Biochemist: What is the target, and where does the binder sit?

Structural biologist: It is the transcriptional repressor NrdR from Delftia acidovorans. A nanobody is modelled against several of its helices and the neighbouring strands and loops, mainly through CDR3. All structures and binding effects here are computed, not measured.

Biochemist: The target sequence is: MKCPFCSHPDTQVVETREAEDGGFIRRRRQCGGCDKRFTTYERPEVSFPAIVKKDGRRIEYERAKLLGSFKIALRKRPVSTEQIDAAIERIEERLRNLGEREVLSSRLGEMVMRELKLLDKVGYIRYASVYRSFEDVDDFKNVMDEVRNPG

The starting nanobody is: QVQLQESGGGLVQAGGSLRLSCTTSGFTSSDLADSWFRQAPGEEREFVGAISWDGSETDYADSVEGRFTISRDNAKNTFYLQMNSLKTEDTAVYYCARGYKFGYLDLRPLLIDVWGQGTQVTVSS

Computed backbone of the complex, before any changes:
Amino acid sequence: MKCPFCSHPDTQVVETREAEDGGFIRRRRQCGGCDKRFTTYERPEVSFPAIVKKDGRRIEYERAKLLGSFKIALRKRPVSTEQIDAAIERIEERLRNLGEREVLSSRLGEMVMRELKLLDKVGYIRYASVYRSFEDVDDFKNVMDEVRNPG
Amino acid sequence: QVQLQESGGGLVQAGGSLRLSCTTSGFTSSDLADSWFRQAPGEEREFVGAISWDGSETDYADSVEGRFTISRDNAKNTFYLQMNSLKTEDTAVYYCARGYKFGYLDLRPLLIDVWGQGTQVTVSS
């Protein structure tokens, strides 16, 4: 790791401490060039797959966009923010566990639809009515086939 | 409640161009998207195209791809349909619509909230 003071390319770890909750590793490093010490933190990076749109574009997963879908579907419905947050956490865990670099937006939409079915039937129907409009124009099959040719 | 009003419809010869406008009574936001539909006599209303709230995304029906362009001017609360290389089969009542865009879903489909009243486009041979 490069020294932040003199840009010397080599620094050595002189101390390592793990956080009590196990959430990060704290390290003290010493520069081989200027002898100054500094602290670094090592935390796991949550890695989500990219979301692939129908047109083949790849966009970054953002929790806020997923939350927006639940808020739209559940407008004026008796579903708590805690229930919505728990549903999002389940989706995020599933996304992490896919082991894939990419996921279709339609597949993420199916995950949202399943969670809505558990949360509130009106919200589920609102979302499903939009999702199922593909059935009328043979679009559902085409969306599945596009997974294999992201371009 | 938001209101939508189409303008710019009329009679045009095949191969010609026409620009439709849809003026909205309210501002847009990131959970909204706007779209054009059309309905020929005796047919169901069909999707023509859609545009995201900030104009960064568009989507078009296959039948109009390359000939029609959707744009927007949020300072005027207006979005547009530029129709080029018009064909007689483009004859229909054109409707603008505002809907909710679910998170990571594409611009089609939208959960349509409000429809305009429609404007007639007639393409003569």
């Amino acid at each position: 790791m490069k020294c932040p003071f003199c840009s010397h390319p080599d620094t050595q770890v002189v101390e390592t401490r793990e956080a009590e909750d196990g959430g990060f590793i704290r390290r003290r490093r010493q520069c081989g060039g200027c002898d100054k010490r500094f602290t670094t933190y090592e935390r796991p990076e949550v890695s989500f797959p990219a979301i692939v749109k129908k047109d083949g574009r790849r966009i970054e997963y953002e929790r806020a966009k997923l939350l927006g879908s639940f808020k739209i579907a559940l407008r004026k419905r008796p579903v708590s923010t805690e229930q919505i947050d728990a549903a999002i956490e389940r989706i995020e865990e599933r996304l992490r566990n896919l082991g894939e670099r990419e996921v279709l937006s339609s597949r993420l939409g199916e995950m949202v639809m399943r969670e809505l079915k558990l949360l509130d039937k009106v919200g589920y129907i609102r979302y499903a009515s939009v999702y199922r409009s593909f059935e009328d124009v043979d679009d559902f099959k085409n969306v599945m086939d596009e997974v294999r040719n992201p371009g | 409640q938001v209101q939508l009003q189409e303008s710019g419809g009329g009679l045009v010869q095949a191969g010609g161009s026409l620009r439709l406008s849809c003026t909205t009574s309210g501002f847009t936001s990131s959970d909204l998207a706007d779209s054009w539909f059309r309905q020929a006599p005796g047919e169901e209303r069909e999707f023509v195209g859609a545009i995201s709230w900030d104009g960064s995304e568009t989507d078009y029906a296959d039948s109009v791809e390359g000939r029609f362009t959707i744009s927007r001017d949020n300072a005027k609360n207006t979005f547009y349909l530029q129709m080029n290389s018009l064909k007689t089969e483009d004859t229909a009542v054109y409707y603008c619509a505002r809907g909710y865009k679910f998170g990571y879903l594409d611009l089609r489909p939208l959960l349509i909230d409000v429809w305009g009243q429609g404007t007639q486009v007639t393409v003569s041979s």

Numbering runs sequentially along each chain, with no antibody scheme. In the binder's CDR3, Arg108 lies near the target's Lys54, another positive charge. Is R108W harmful or helpful to the complex?

Structural biologist: Harmful, by prediction. The variant cannot be placed reliably on the target, so contacts don't explain why removing an apparent repulsion fails to help.

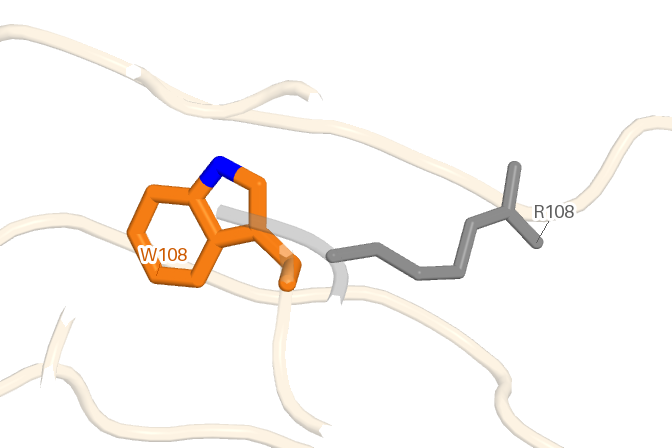
R108W, with the old binder overlaid on the new pose, the old side chain gray and the new one orange; target residues, otherwise blue, are too distant to draw. In every panel, a dashed line is a polar contact in that particular model; the discussion ignores those that don't recur across predictions.

Biochemist: Next door, Pro109 only grazes the target's Val130 and Tyr131. Does P109Y make the nanobody a weaker binder?

Structural biologist: No, a far stronger one in the prediction, and it becomes the best design so far. Tyr109 rests against both residues, probably because its side chain reaches a hydrophobic helix surface that proline leaves mostly uncovered.

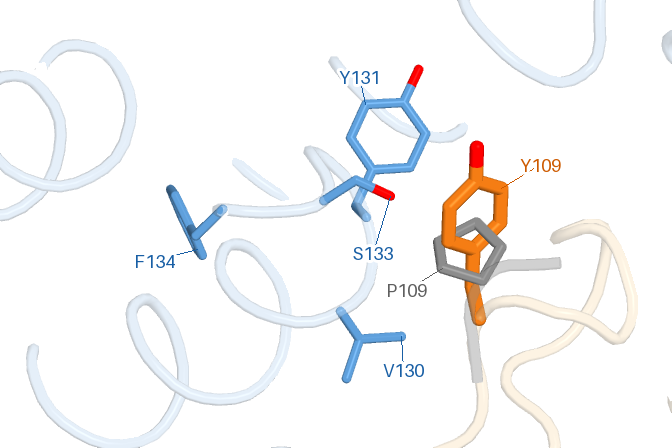
P109Y beside target Val130, Tyr131, Ser133 and Phe134.

Biochemist: Gly103 in CDR3 makes a backbone hydrogen bond to the target's Ser69. Claim: the G103L candidate and the best design so far bind about equally. True or false?

Structural biologist: False; it is predicted to bind far worse. No trustworthy pose emerges. A backbone lying this close to the target may leave little room for a side chain.

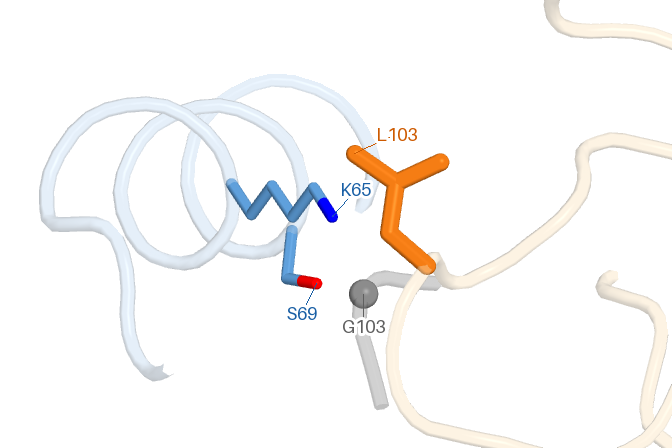
G103L with target Lys65 and Ser69.

Biochemist: CDR3's Tyr100 lies against the target's Ile72 and Arg75, and hydrogen-bonds to the arginine. What's the binding verdict on Y100L?

Structural biologist: Indifferent: no real change is predicted, so tyrosine stays. Leucine keeps Ile72 but loses Arg75, while binder Phe37 picks up target Phe140 and Met144. Either the hydrophobic contact is what matters here, or gains elsewhere offset the loss.

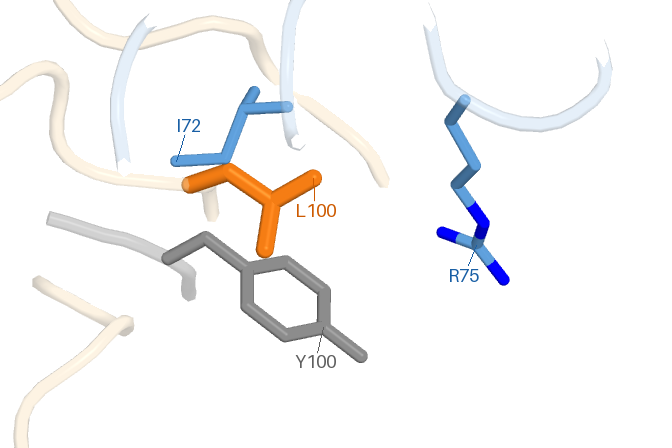
Y100L with target Ile72 and Arg75.

Biochemist: Leu111, also in CDR3, leans on the target's Val130. Before I put L111G on the order sheet, does it hurt binding?

Structural biologist: Yes, predicted binding suffers badly. Glycine hardly reaches Val130, and binder Tyr100 loses its hold on target Arg75. The leucine may both cover hydrophobic surface and brace the loop, which flexible glycine cannot do.

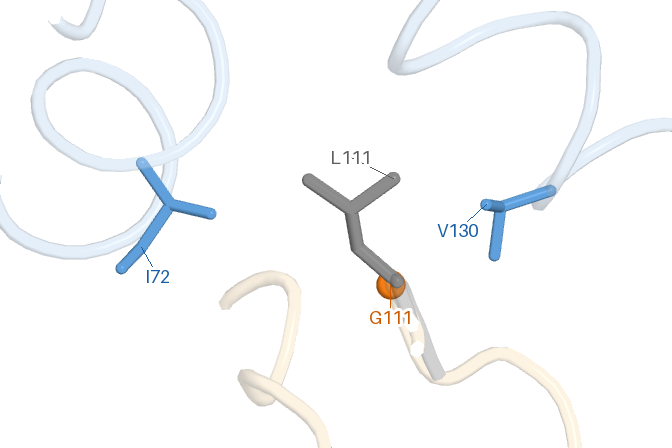
L111G with target Ile72 and Val130.

Biochemist: CDR3's Tyr104 nestles among the target's Ile51, Ile59, Tyr61, Lys65, Leu66 and Leu108, and hydrogen-bonds to the Glu62 backbone. Does Y104R harm or help the complex?

Structural biologist: It is predicted to do great harm, and no dependable pose results. Arginine would bring a charge into a largely hydrophobic pocket, beside a lysine, which is probably costly.

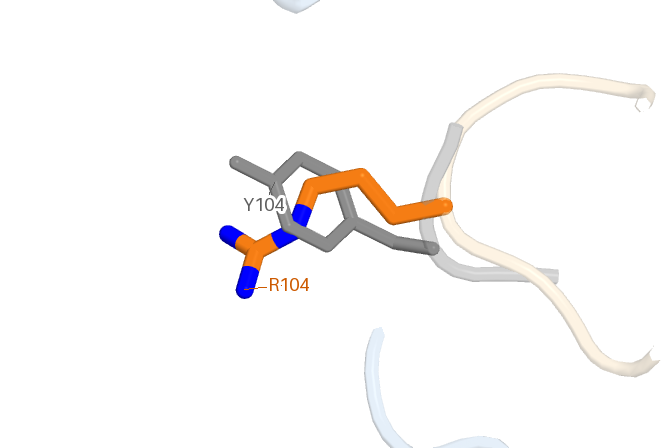
Y104R, with the old binder overlaid on the new pose and no target residue near enough to draw.

Biochemist: In CDR2, Glu57 forms salt bridges with the target's Lys53 and Arg57. Does E57Y weaken binding?

Structural biologist: No, computed binding is about unchanged, and glutamate stays. Tyrosine gives up both bridges but still lies against Arg57. The bridges may be worth little, or a new backbone hydrogen bond between binder Tyr104 and target Lys53 may compensate.

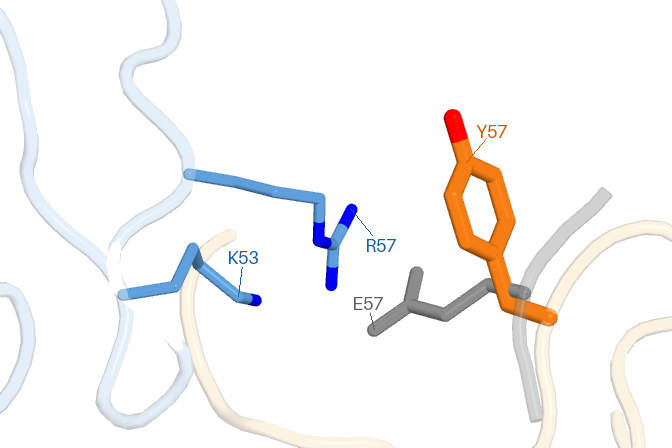
E57Y with target Lys53 and Arg57.

Biochemist: Leu107 in CDR3 has no consistent contact with the target. True or false: the L107Y candidate binds about as well as the best design so far?

Structural biologist: False, narrowly; it is predicted to bind slightly better and is carried forward. Tyr107 makes no consistent contact either. Binder Tyr109 trades target Tyr131 for Ser133, and binder Glu57 loses its bridge to target Lys53. The effect may be indirect, through loop shape, but the contacts don't settle it.

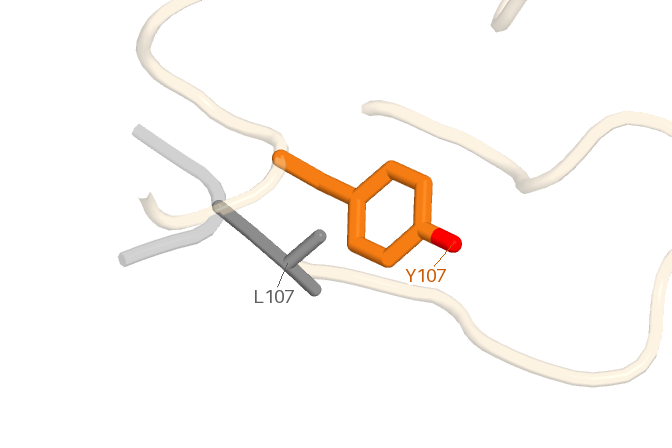
L107Y, with no target residue near enough to draw.

Biochemist: With Tyr107 in place, binder Gly103 still has its backbone bond to target Ser69. What's the verdict on G103L in this setting?

Structural biologist: Unfavorable: weaker predicted binding. Leucine keeps that bond and touches the target's Leu66, Ser69, Val112 and Tyr127, but the nanobody shifts and its Tyr109 leaves target Ser133. Making room for the side chain seems to cost more than the added contacts return.

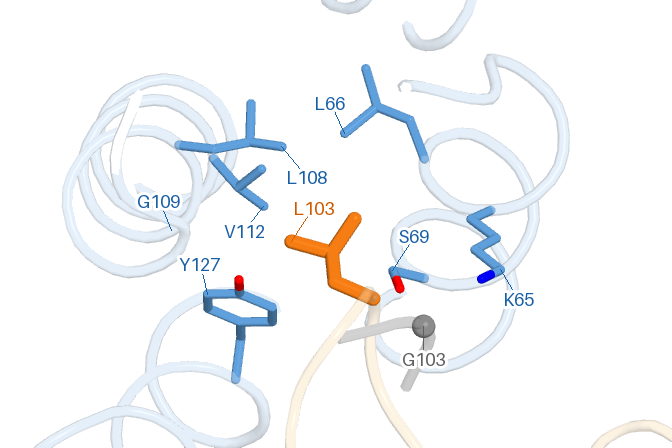
G103L among target Leu66, Ser69, Val112 and Tyr127.

Biochemist: Binder Tyr104 now touches the target's Ile51, Ile59, Lys65 and Leu108, and bonds to the Glu62 backbone. Is Y104M harmful or helpful?

Structural biologist: Harmful, as modelled. Methionine touches the same side chains and target Tyr61 too, but lacks the hydrogen bond. That suggests hydrophobic contact alone doesn't satisfy this pocket.

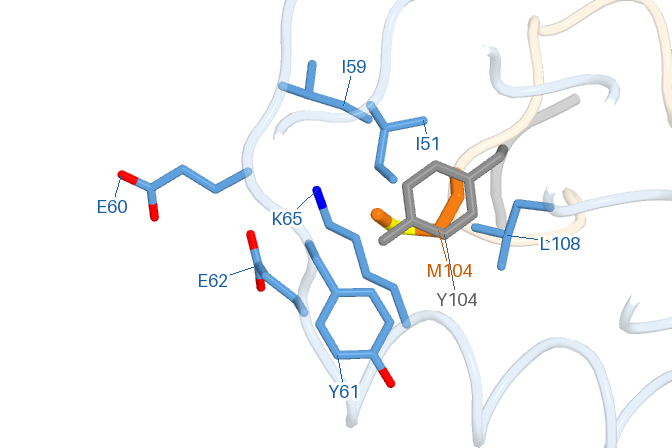
Y104M among target Ile51, Ile59, Tyr61, Glu62, Lys65 and Leu108.

Biochemist: Binder Tyr109 currently rests on the target's Ser133 and Phe134. Before I order Y109N, does it hurt binding?

Structural biologist: No, it is expected to help slightly, and this becomes the best design so far. Asn109 keeps only the Phe134 contact, so an aromatic ring appears unnecessary here. The contacts don't explain the small gain.

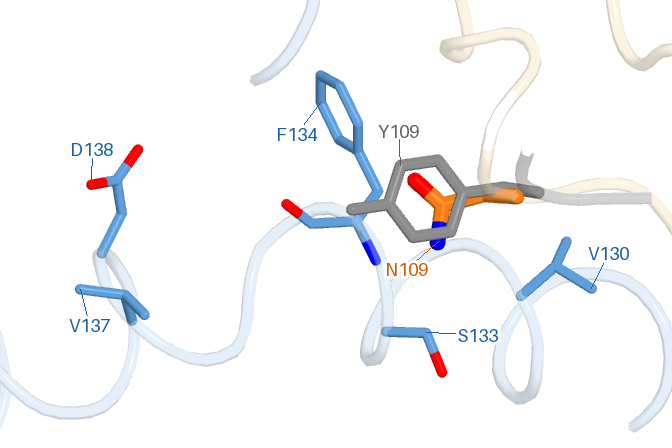
Y109N near target Val130, Ser133, Phe134, Val137 and Asp138.

Biochemist: N109G would remove that binder side chain from beside target Phe134. Is that harmful or helpful?

Structural biologist: Harmful in the prediction, so asparagine stays. Glycine only brushes target Val130, and binder Asp106 also loses touch with Phe134. As the starting proline suggests too, this position seems to need a side chain that reaches the helix.

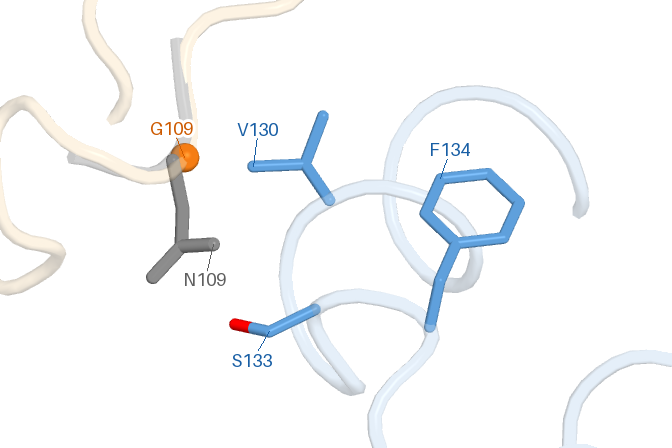
N109G with target Val130, Ser133 and Phe134.

Biochemist: In the Asn109 design, binder Tyr104 contacts the target's Ile51, Ile59, Tyr61, Lys65 and Leu108, plus the Glu62 backbone. Does Y104M make this version a weaker binder?

Structural biologist: Yes, far weaker by prediction, and this time without a credible pose. Flexible methionine presumably anchors the loop less well than tyrosine, and the penalty appears to depend on the rest of the loop.

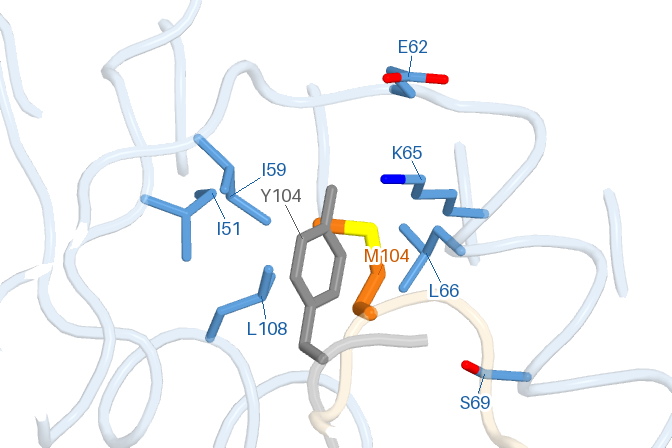
Y104M near target Ile51, Ile59, Glu62, Lys65 and Leu108.

Biochemist: Y104F keeps the binder's ring for that pocket and removes the hydroxyl that can bond to target Glu62. Claim: it binds about as well as the best design so far. True or false?

Structural biologist: False; it is predicted to bind worse. Phenylalanine keeps the pocket contacts and adds target Leu66, but the hydrogen bond is gone, and binder Asp106 leaves target Phe134. This is the cleanest sign that the hydroxyl itself contributes.

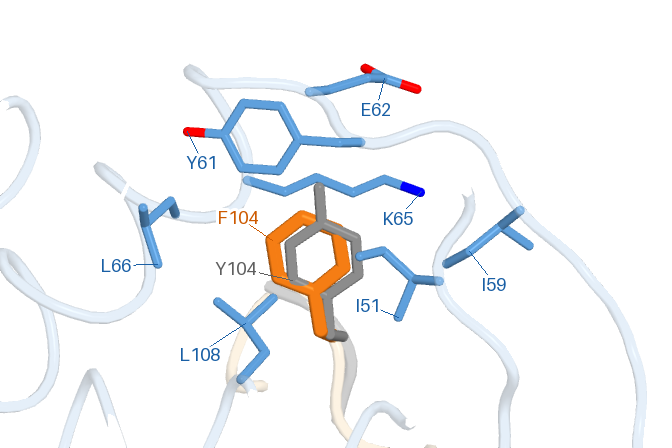
Y104F among target Ile51, Ile59, Tyr61, Glu62, Lys65, Leu66 and Leu108.

Biochemist: Binder Glu57 now forms a salt bridge only with target Arg57. What's the verdict on E57Y here?

Structural biologist: Indifferent: predicted binding hardly moves, and the change isn't kept. Tyrosine scarcely meets the arginine, while binder Arg108 replaces Asp106 against target Phe134. Again the salt bridge looks dispensable, perhaps because water competes for those charges.

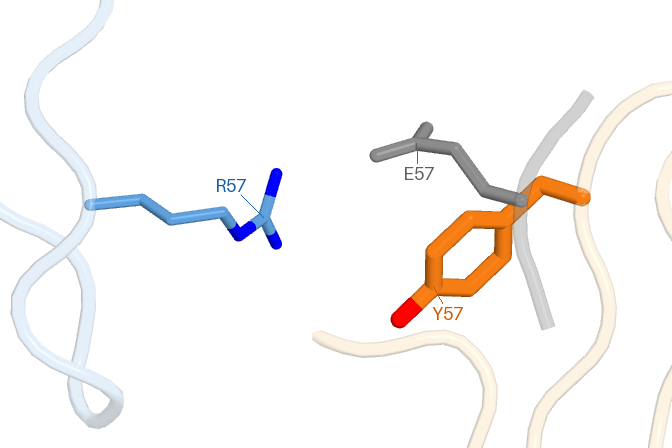
E57Y with target Arg57.

Biochemist: CDR3's Phe102 sits among the target's Ser69, Ile72, Ala73, Tyr127 and Val130. Before F102E goes on the order sheet, does it hurt binding?

Structural biologist: Yes, predicted binding suffers severely, with no reliable placement of the nanobody. The ring fills a mostly nonpolar groove between helices, where glutamate would probably bury a charge without a partner.

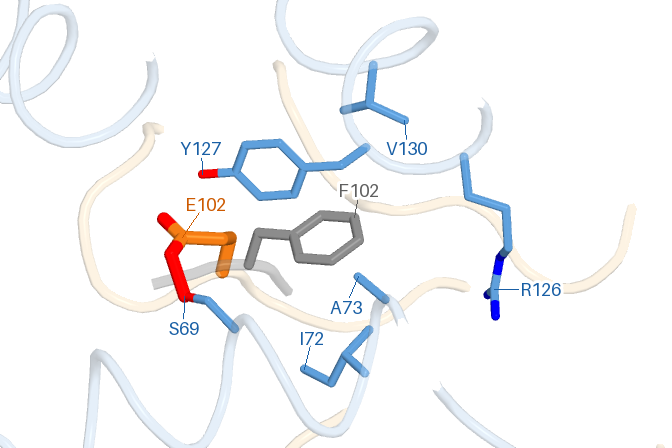
F102E with target Ser69, Ile72, Ala73, Tyr127 and Val130.

Biochemist: Back to binder Tyr104, in its pocket by target Ile51, Ile59 and Tyr61 and bonded to Glu62. Is Y104I harmful or helpful?

Structural biologist: Very harmful, as computed. Isoleucine loses those partners and settles against the target's Lys65, Leu66, Leu108, Val112 and Tyr127, with a backbone bond to Ser69. Binder Asp106 and Asn109 both leave target Phe134. The short, branched side chain seems to draw the loop into a poorer position.

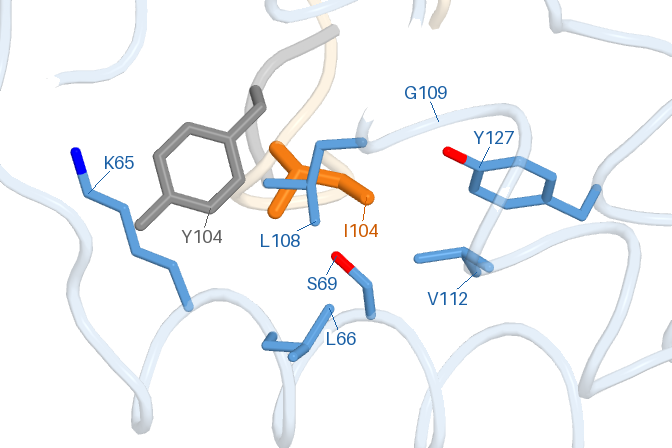
Y104I among target Lys65, Leu66, Ser69, Leu108, Val112 and Tyr127.

Biochemist: With binder Tyr104 holding that same pocket and hydrogen bond, does Y104R weaken the Asn109 design?

Structural biologist: Yes, predicted binding is far weaker, and again no convincing pose appears. The likely mismatch between a positive charge and this pocket holds in both settings.

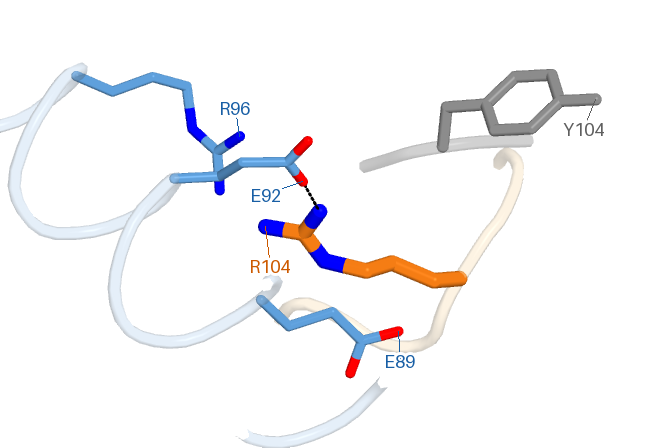
Y104R, with the old binder overlaid on the new pose and target Glu89, Glu92 and Arg96 drawn.

Biochemist: Which design comes out best overall?

Structural biologist: The one carrying L107Y/P109N, with position 109 reached by way of tyrosine. It is predicted to bind far better than the start, though its modelled interface is only moderately confident.

Its sequence is: QVQLQESGGGLVQAGGSLRLSCTTSGFTSSDLADSWFRQAPGEEREFVGAISWDGSETDYADSVEGRFTISRDNAKNTFYLQMNSLKTEDTAVYYCARGYKFGYLDYRNLLIDVWGQGTQVTVSS

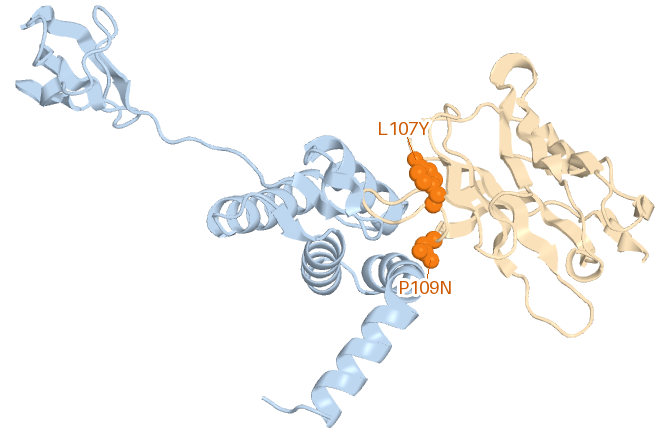
The whole final complex, with the target pale blue, the binder pale orange and the side chains that differ from the start as orange spheres.

Biochemist: So what does this target want from a binder?

Structural biologist: The predictions favor a CDR3 with two aromatic anchors. Binder Phe102 fills the groove by target Ile72 and Tyr127. Binder Tyr104 supplies both a ring for the pocket around target Ile51 and Ile59 and a hydroxyl for the Glu62 backbone. Between the anchors, Gly103 lets the loop lie close to target Ser69.

They also favor hydrophobic Leu111 on the binder against target Val130, and asparagine or tyrosine at binder position 109 to reach the helix carrying target Phe134. Tyrosine at binder position 107 adds a little, apparently indirectly. The binder is more forgiving at position 100, which tolerates leucine, and position 57, which tolerates tyrosine.

On the binder, the predictions argue against a charge at either anchor, even hydrophobic substitutes for Tyr104, bulk at 103, tryptophan at 108, and glycine at 109 or 111.